# Mutating a minibinder against a CS domain-containing protein

The target was a CS domain-containing protein from *Paralvinella palmiformis*.

Target sequence: MAEGSLSDGRFPPEIVVSDDDPSRGYFTIIMTIPKMRVKSSWKGVKRIIEVENGKQKIDINNESVSVHIQIQDDGKTMTYSYVKKLPEDVIPIKCDFKLKKEQVRLTLRKKENNSWGQHSSHFMKRS

Starting binder sequence: QRRRGALAYTPDERRLDARYDRILERFIRRVIRGEASPAEKRAFNEWFDRNYDRELDRVRARAQ

Predicted starting complex, target first:
Amino acid sequence: MAEGSLSDGRFPPEIVVSDDDPSRGYFTIIMTIPKMRVKSSWKGVKRIIEVENGKQKIDINNESVSVHIQIQDDGKTMTYSYVKKLPEDVIPIKCDFKLKKEQVRLTLRKKENNSWGQHSSHFMKRS
Amino acid sequence: QRRRGALAYTPDERRLDARYDRILERFIRRVIRGEASPAEKRAFNEWFDRNYDRELDRVRARAQ
């Protein structure tokens, strides 16, 4: 069995950090996806960023987030997954995600403006 | 020896992101106000993507 493989090409993000902003009611999750490249373009006044070397599927609903990123680099395919049940509801229409080189950032609008700082280990834990 | 995962989101990287977020916000306001031509929008994306990627690589290299 190959060292370091728990499933065929499926991995957690390399690094995950979170930041709670109770003054604005937002919670931010930032994850590193090695070798992910992005490409920017414009659609009218809207700047669009997408994964250049792969595929993305990012879903935010009121009680969970999921990020699935498939990267093709040097003929190899790597799949990164981050799925978390949220400790309290968010308001999905006010949530957002952003892509940058090797980074996925989720910005979550909490439905109740409670502190989530106590949940940081949950968000950083694999799987 | 296993390669240690970089501190991929260091304080320096956070500061870089904040700076480039502000640059982007200023340009987006110009675009919304109709003050950027299509050519200026393309040039901005090319400059932004190239410069952010370059500075990110430098910040990460210093963190190694």

All structures and binding changes were computed rather than measured, reflecting how a structure prediction model judged each variant's interface.

## Design 1: p.Ile28Gln

The mutation p.Ile28Gln, in the binder's first helix, improved the modelled interface. Isoleucine had rested against target Trp42, whereas glutamine formed a hydrogen bond to the backbone of target Val45. The gain probably came from its amide, which could satisfy a backbone group as a hydrocarbon side chain could not. Gln28 was carried forward.

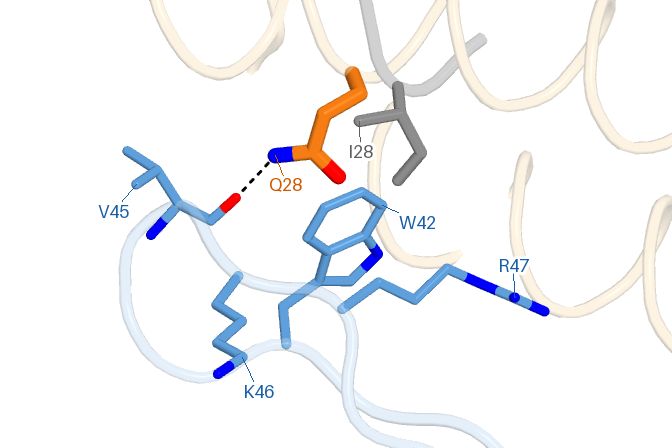
The site of p.Ile28Gln, with the old side chain in gray, the new one in orange, and target Trp42, Val45, Lys46 and Arg47 in blue. Only one of the repeated predictions is pictured each time, with dashes for its possible hydrogen bonds; the text follows the consensus of the predictions, so the two can differ.

## Design 2: p.Arg14Gly and p.Arg60Pro

Adding p.Arg14Gly in the first helix and p.Arg60Pro in the second was predicted to weaken binding. Position 14 had no lasting target contact in either form, but proline removed the hydrogen bond from binder Arg60 to the backbone of target Lys101. Both glycine and proline tend to destabilize helices, so either could have contributed. Neither was kept.

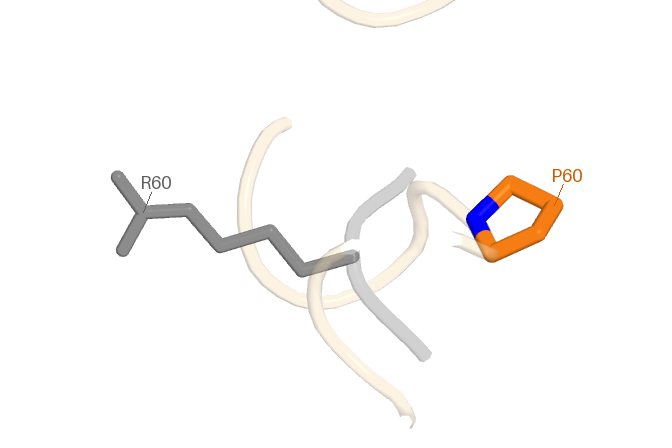
The site of p.Arg60Pro, with the earlier binder superimposed on the new pose and no target residue near enough to show.

## Design 3: p.Tyr9Leu and p.Phe48Met

Computed binding stayed about level with p.Tyr9Leu in the binder's N-terminal loop and p.Phe48Met in its second helix. Leucine lost tyrosine's hydrogen bond to target Arg105 but still lay against that residue and target Ile30. Methionine took over phenylalanine's contact with target Arg47, and binder Arg60 came near the like charge of target Arg105. Preserved hydrophobic packing may have been enough, but the best design so far remained design 1.

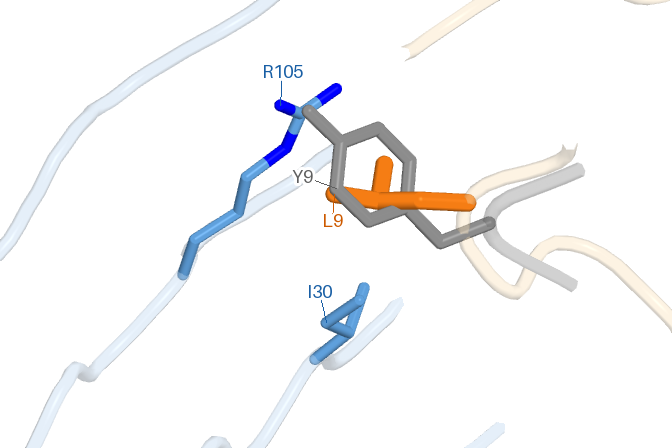
The mutation p.Tyr9Leu beside target Ile30 and Arg105.

## Design 4: p.Tyr9Leu and p.Asp17Trp

When p.Tyr9Leu was paired with p.Asp17Trp in the first helix, predicted affinity fell sharply. Binder Asp17 had formed salt bridges with target Lys100 and Arg105; tryptophan instead pressed against them and target Ile30. The binder shifted, placing its Leu9 against target Val16 and Ile30, while its Tyr52 and Arg60 lost their hydrogen bonds to the target. Since Leu9 had been tolerated in design 3, replacing an acid with a bulky ring was the likelier cause. The pair was discarded.

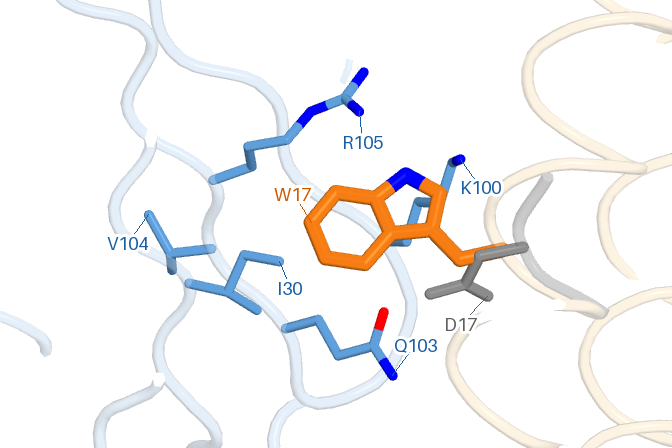
The mutation p.Asp17Trp near target Ile30, Lys100 and Arg105, with the earlier binder overlaid on the new pose.

## Design 5: p.Leu7Met and p.Arg60Trp

With p.Leu7Met in the loop and p.Arg60Trp in the second helix, computed binding went up. Binder residue 7 moved from target Thr32 to Val16. Trp60 gave up arginine's backbone hydrogen bond and lay along target Lys100 and Lys101, whose long, positively charged side chains plausibly suited an aromatic ring better than another cation.

New salt bridges joined binder Glu13 to target Lys100 and binder Arg14 to target Asp20, and binder Phe44 met target Trp42. Binder Tyr9 left target Ile30, and binder Lys41 released the backbone of target Gly44. Both mutations were carried forward, although their contributions could not be separated.

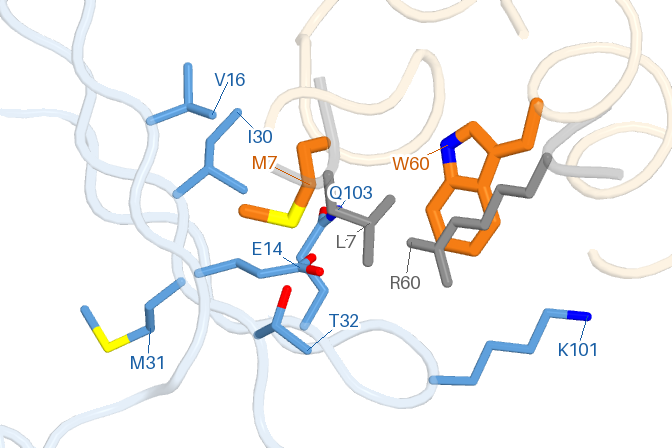
The mutations p.Leu7Met and p.Arg60Trp, with target residues including Val16, Ile30, Thr32 and Lys101.

## Design 6: p.Arg3Met and p.Glu13Asp

The combination of p.Arg3Met in the loop and p.Glu13Asp in the first helix made the modelled interface deteriorate severely. Position 3 had no stable partner before or after. Binder Glu13, however, had paired with target Lys100 and Arg105, and aspartate, a methylene shorter, apparently could not reach them. The binder repositioned, and its Asp21 took over those partners without making up the loss. Design 5 remained the best design so far.

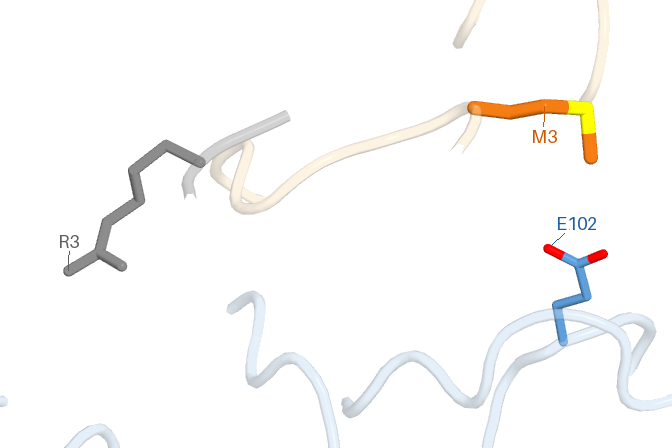
The mutation p.Arg3Met and target Glu102, with the earlier binder superimposed on the new pose.

## Design 7: p.Arg3Val and p.Asn45Ala

A design carrying p.Arg3Val in the loop and p.Asn45Ala in the second helix was far less likely to bind, by the model. Binder Asn45 had nestled against target Ser40 and Trp42 and hydrogen-bonded to Trp42 and Arg47; alanine only grazed Ser40 and Trp42. Losing the amide was the evident structural explanation. However, binder Arg3 had also been replaced in design 6, so an indirect role for it remained possible despite its lack of contacts. Both mutations were dropped.

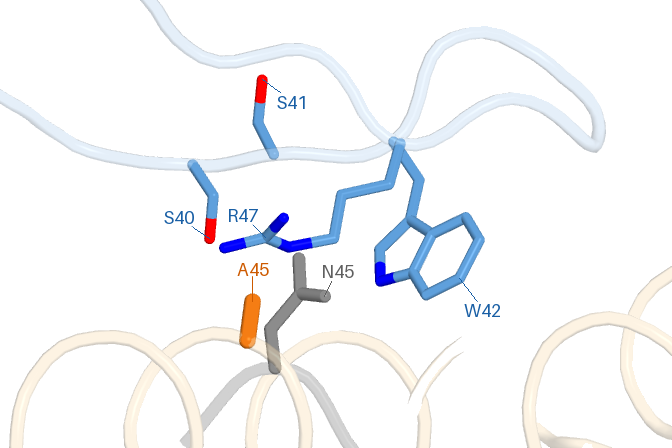
The mutation p.Asn45Ala among target Ser40, Ser41, Trp42 and Arg47.

## Design 8: p.Arg58Ala

On its own, p.Arg58Ala in the second helix left predicted affinity essentially unchanged. Neither arginine nor alanine engaged the target consistently, and alanine suits a helix well, which probably explained the tolerance. The mutation was not adopted.

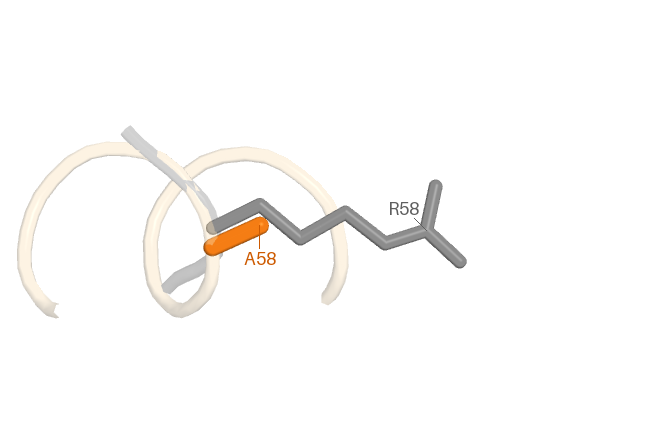
The site of p.Arg58Ala, with no target residue close enough to show.

## Design 9: p.Tyr9Arg

The loop mutation p.Tyr9Arg was predicted to weaken binding. Tyrosine had leaned on target Arg105 and hydrogen-bonded to it, whereas arginine put a positive charge beside it. The salt bridges from binder Asp17 to target Arg105 and from binder Arg14 to target Asp20 disappeared. Repulsion was a reasonable explanation, consistent with the tolerance of uncharged leucine in design 3. The binder kept Tyr9.

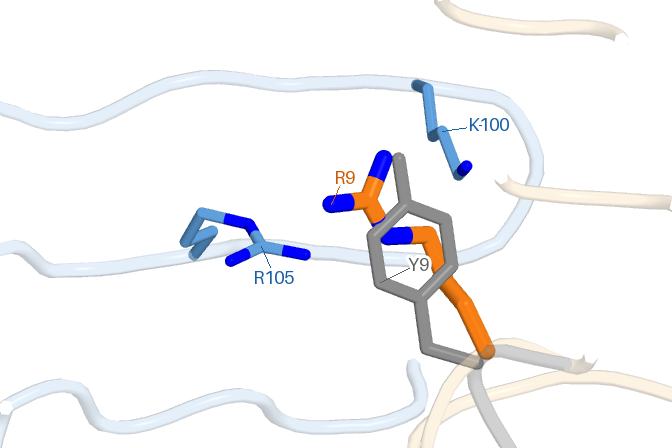
The mutation p.Tyr9Arg near target Lys100 and Arg105, with the earlier binder overlaid on the new pose.

## Design 10: p.Lys41Trp

After p.Lys41Trp in the second helix, computed binding went down. Like lysine, tryptophan touched target Trp42 and made a backbone hydrogen bond with it, but binder Phe44 lost its contact with that residue. The larger ring may have crowded its neighbour, although the contacts explained little of the decline. Lysine was retained.

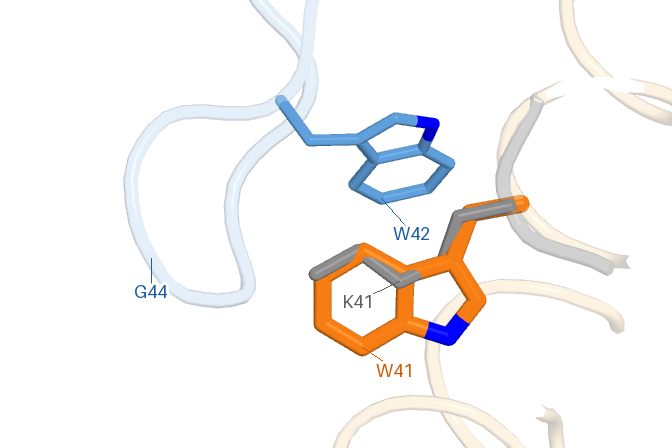
The mutation p.Lys41Trp beside target Trp42 and Gly44.

## Design 11: p.Arg2Glu and p.Asn45Asp

Introducing p.Arg2Glu in the loop with p.Asn45Asp in the second helix caused a large fall in predicted affinity. Binder Glu2 only brushed target Lys35. Binder Asp45 kept a hydrogen bond to target Trp42 and formed a salt bridge with target Arg47, but no longer lay against target Ser40. Binder Lys41 also lost its backbone hydrogen bond to target Trp42. Together with design 7, this suggested a preference for a neutral amide at position 45, though neither design isolated it. The pair was rejected.

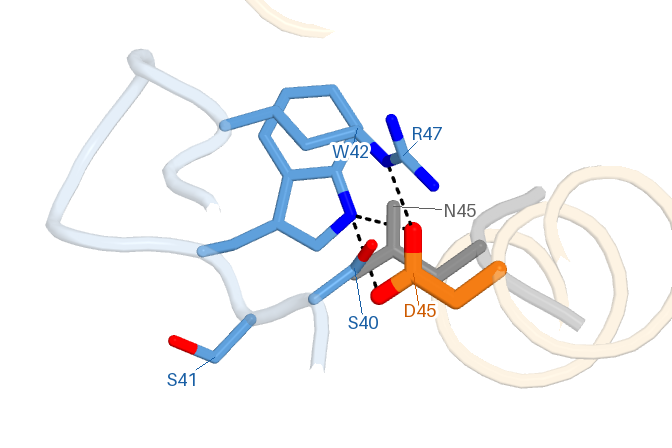
The mutation p.Asn45Asp with target Ser40, Ser41, Trp42 and Arg47.

## Design 12: p.Leu24Lys and p.Ile32Gln

The first-helix mutations p.Leu24Lys and p.Ile32Gln left the design much less likely to bind, by the model. Binder Leu24 had contacted target Arg47, and binder Ile32 had covered target Val45. The variant could not be placed reliably, so its contacts were unknown. Lysine may have been repelled by the arginine, and glutamine may have been a poor partner for the nonpolar valine. Neither was carried forward.

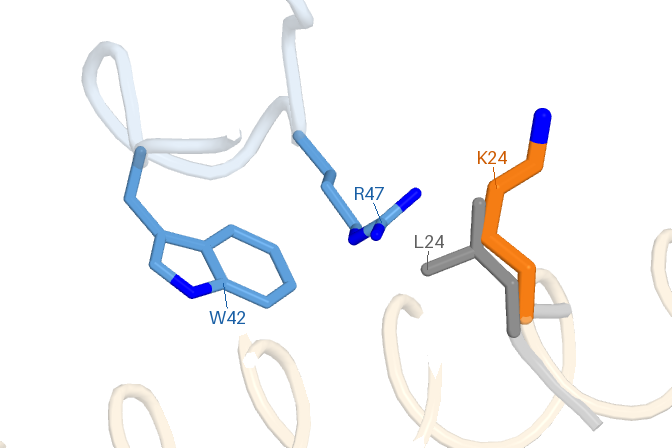
The site of p.Leu24Lys with target Trp42 and Arg47.

## Design 13: p.Met7Ala and p.Trp60Arg

With p.Met7Ala in the loop and the reversion p.Trp60Arg in the second helix, the modelled interface deteriorated. Alanine lost methionine's contact with target Val16, while arginine exchanged tryptophan's packing along target Lys100 and Lys101 for a hydrogen bond to the Lys101 backbone. Binder Ile32 and Phe44 also lost touch with target Val45 and Trp42, respectively. The result supported keeping Met7 and Trp60 in the binder without showing which mattered more.

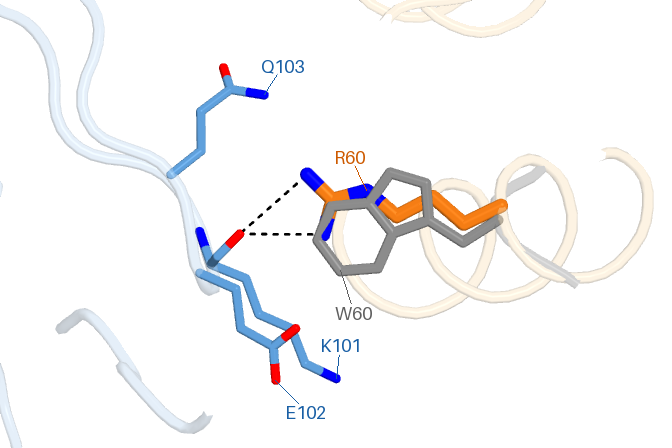
The mutation p.Trp60Arg near target Lys101, Glu102 and Gln103, with the earlier binder superimposed on the new pose.

## Design 14: p.Glu13Leu and p.Phe48Lys

Together, p.Glu13Leu in the first helix and p.Phe48Lys in the second were predicted to weaken binding greatly. No dependable binding arrangement emerged, leaving only the old contacts as evidence. Leucine removed the acid that had paired with target Lys100 and Arg105, and lysine put a cation where phenylalanine had lain against target Arg47. Either change could have spoiled the match to this basic surface, and both were discarded.

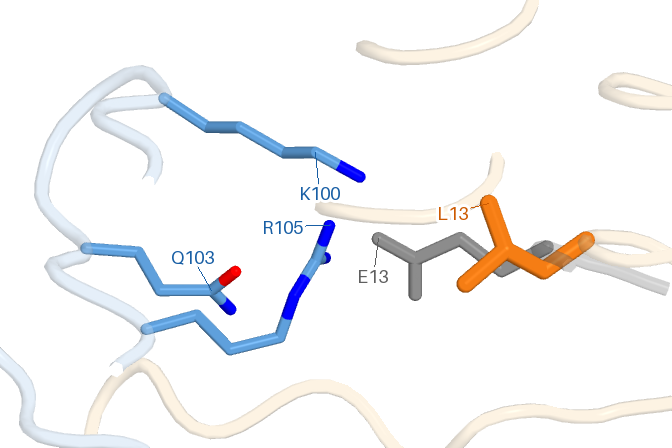
The mutation p.Glu13Leu near target Lys100, Gln103 and Arg105, with the variant placed on the earlier design's pose.

## Design 15: p.Ala8Asn

The loop mutation p.Ala8Asn lowered predicted affinity. Alanine had made only glancing contact with target Ile30, and asparagine found no lasting partner. Farther away, binder Phe44 left target Trp42, and binder Lys41 regained its hydrogen bond to the backbone of target Gly44. These small changes offered no clear explanation, and the best design so far was still design 5.

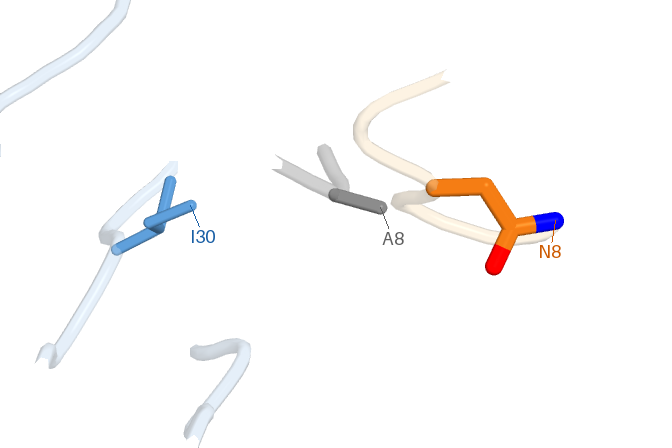
The mutation p.Ala8Asn beside target Ile30.

## Design 16: p.Phe48Leu and p.Asp49Lys

When the second helix received p.Phe48Leu and p.Asp49Lys, computed binding went down. Leucine scarcely reached target Arg47. Lysine lost aspartate's salt bridge with that arginine and its hydrogen bond to target Ser40, bonding instead to the backbone of target Val38. Binder Leu24 and Ile32 also lost their packing. A new salt bridge between binder Arg4 and target Glu102 apparently could not offset the looser fit around target Arg47, and the pair was not kept.

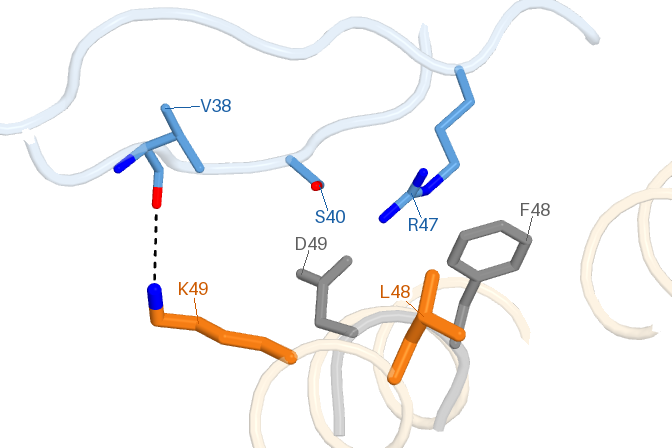
The mutations p.Asp49Lys and p.Phe48Leu with target Val38, Ser40 and Arg47.

## Design 17: p.Ala6Gln and p.Phe44Asp

Combining p.Ala6Gln in the loop with p.Phe44Asp in the second helix was predicted to strengthen binding. Glutamine reached target Val16, whereas alanine had lacked a stable contact. Aspartate preserved phenylalanine's contact with target Trp42 and added a hydrogen bond to it, plus a salt bridge with target Arg47. A carboxylate plausibly suited this spot between a hydrogen-bond donor and a positive charge.

Binder Leu24 and Gln28 now also lay against target Trp42. Binder Lys41 lost its backbone hydrogen bond to that residue, and binder Asn45 left it and gained a backbone hydrogen bond with target Ser40. Both mutations were kept, and neither could be credited alone.

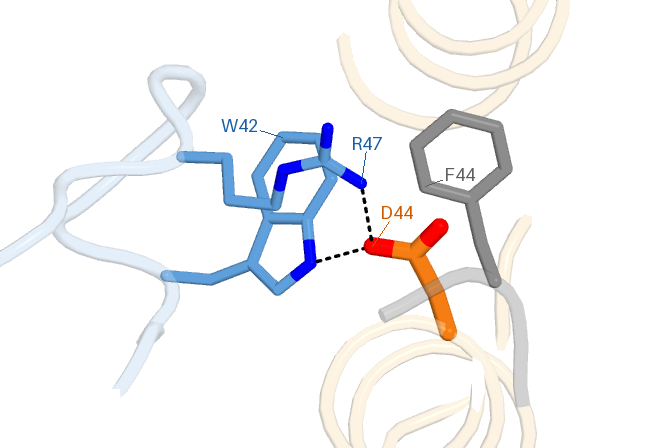
The mutation p.Phe44Asp beside target Trp42 and Arg47.

## The resulting binder and the target's preferences

Design 17 was the best overall, combining p.Ala6Gln, p.Leu7Met, p.Ile28Gln, p.Phe44Asp and p.Arg60Trp. Its interface was confidently modelled, and its predicted binding was far better than that of the starting design.

Final binder sequence: QRRRGQMAYTPDERRLDARYDRILERFQRRVIRGEASPAEKRADNEWFDRNYDRELDRVWARAQ

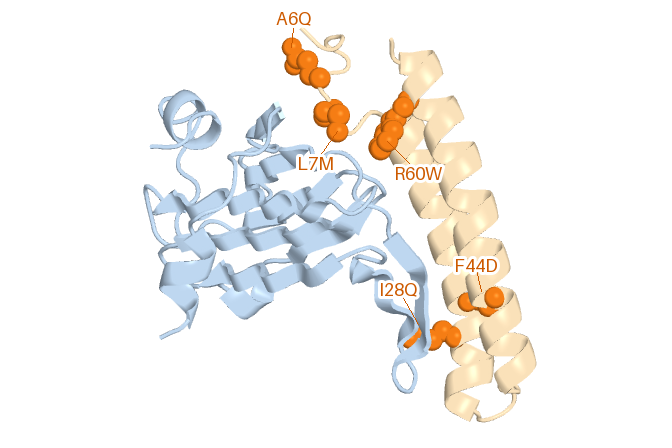
The final complex, with the target in pale blue, the binder in pale orange and side chains that differ from the start as orange spheres.

The predictions favored a largely nonpolar surface against target Trp42, Val45 and Arg47, supplied by binder Leu24, Phe27, Val31, Ile32 and Phe48, with methionine apparently tolerated at 48. Polar binder residues completed this patch: Gln28, the only mutation shown to help on its own, bonded to the target backbone, Asp44 engaged target Trp42 and Arg47, and Asn45 and Asp49 bonded to target Ser40.

Around target Lys100, Lys101 and Arg105, the favored binder offered acids at positions 13, 17 and 57, preferably the longer glutamate at 13, and aromatic rings at 9, 52 and 60, although leucine could apparently serve at 9. Long, uncharged side chains at 6 and 7 reached target Val16. Most of these preferences were inferred from paired mutations, and those at 27, 31, 52 and 57 from contacts alone.

The predictions disfavored designs that put positive charge at binder positions 9, 24, 48 or 49, replaced Glu13, Asp17 or Asn45, introduced Asn8 or Trp41, or placed glycine and proline in the helices. Overall, they favored meeting this target's basic side chains with well-placed acids and uncharged packing surfaces.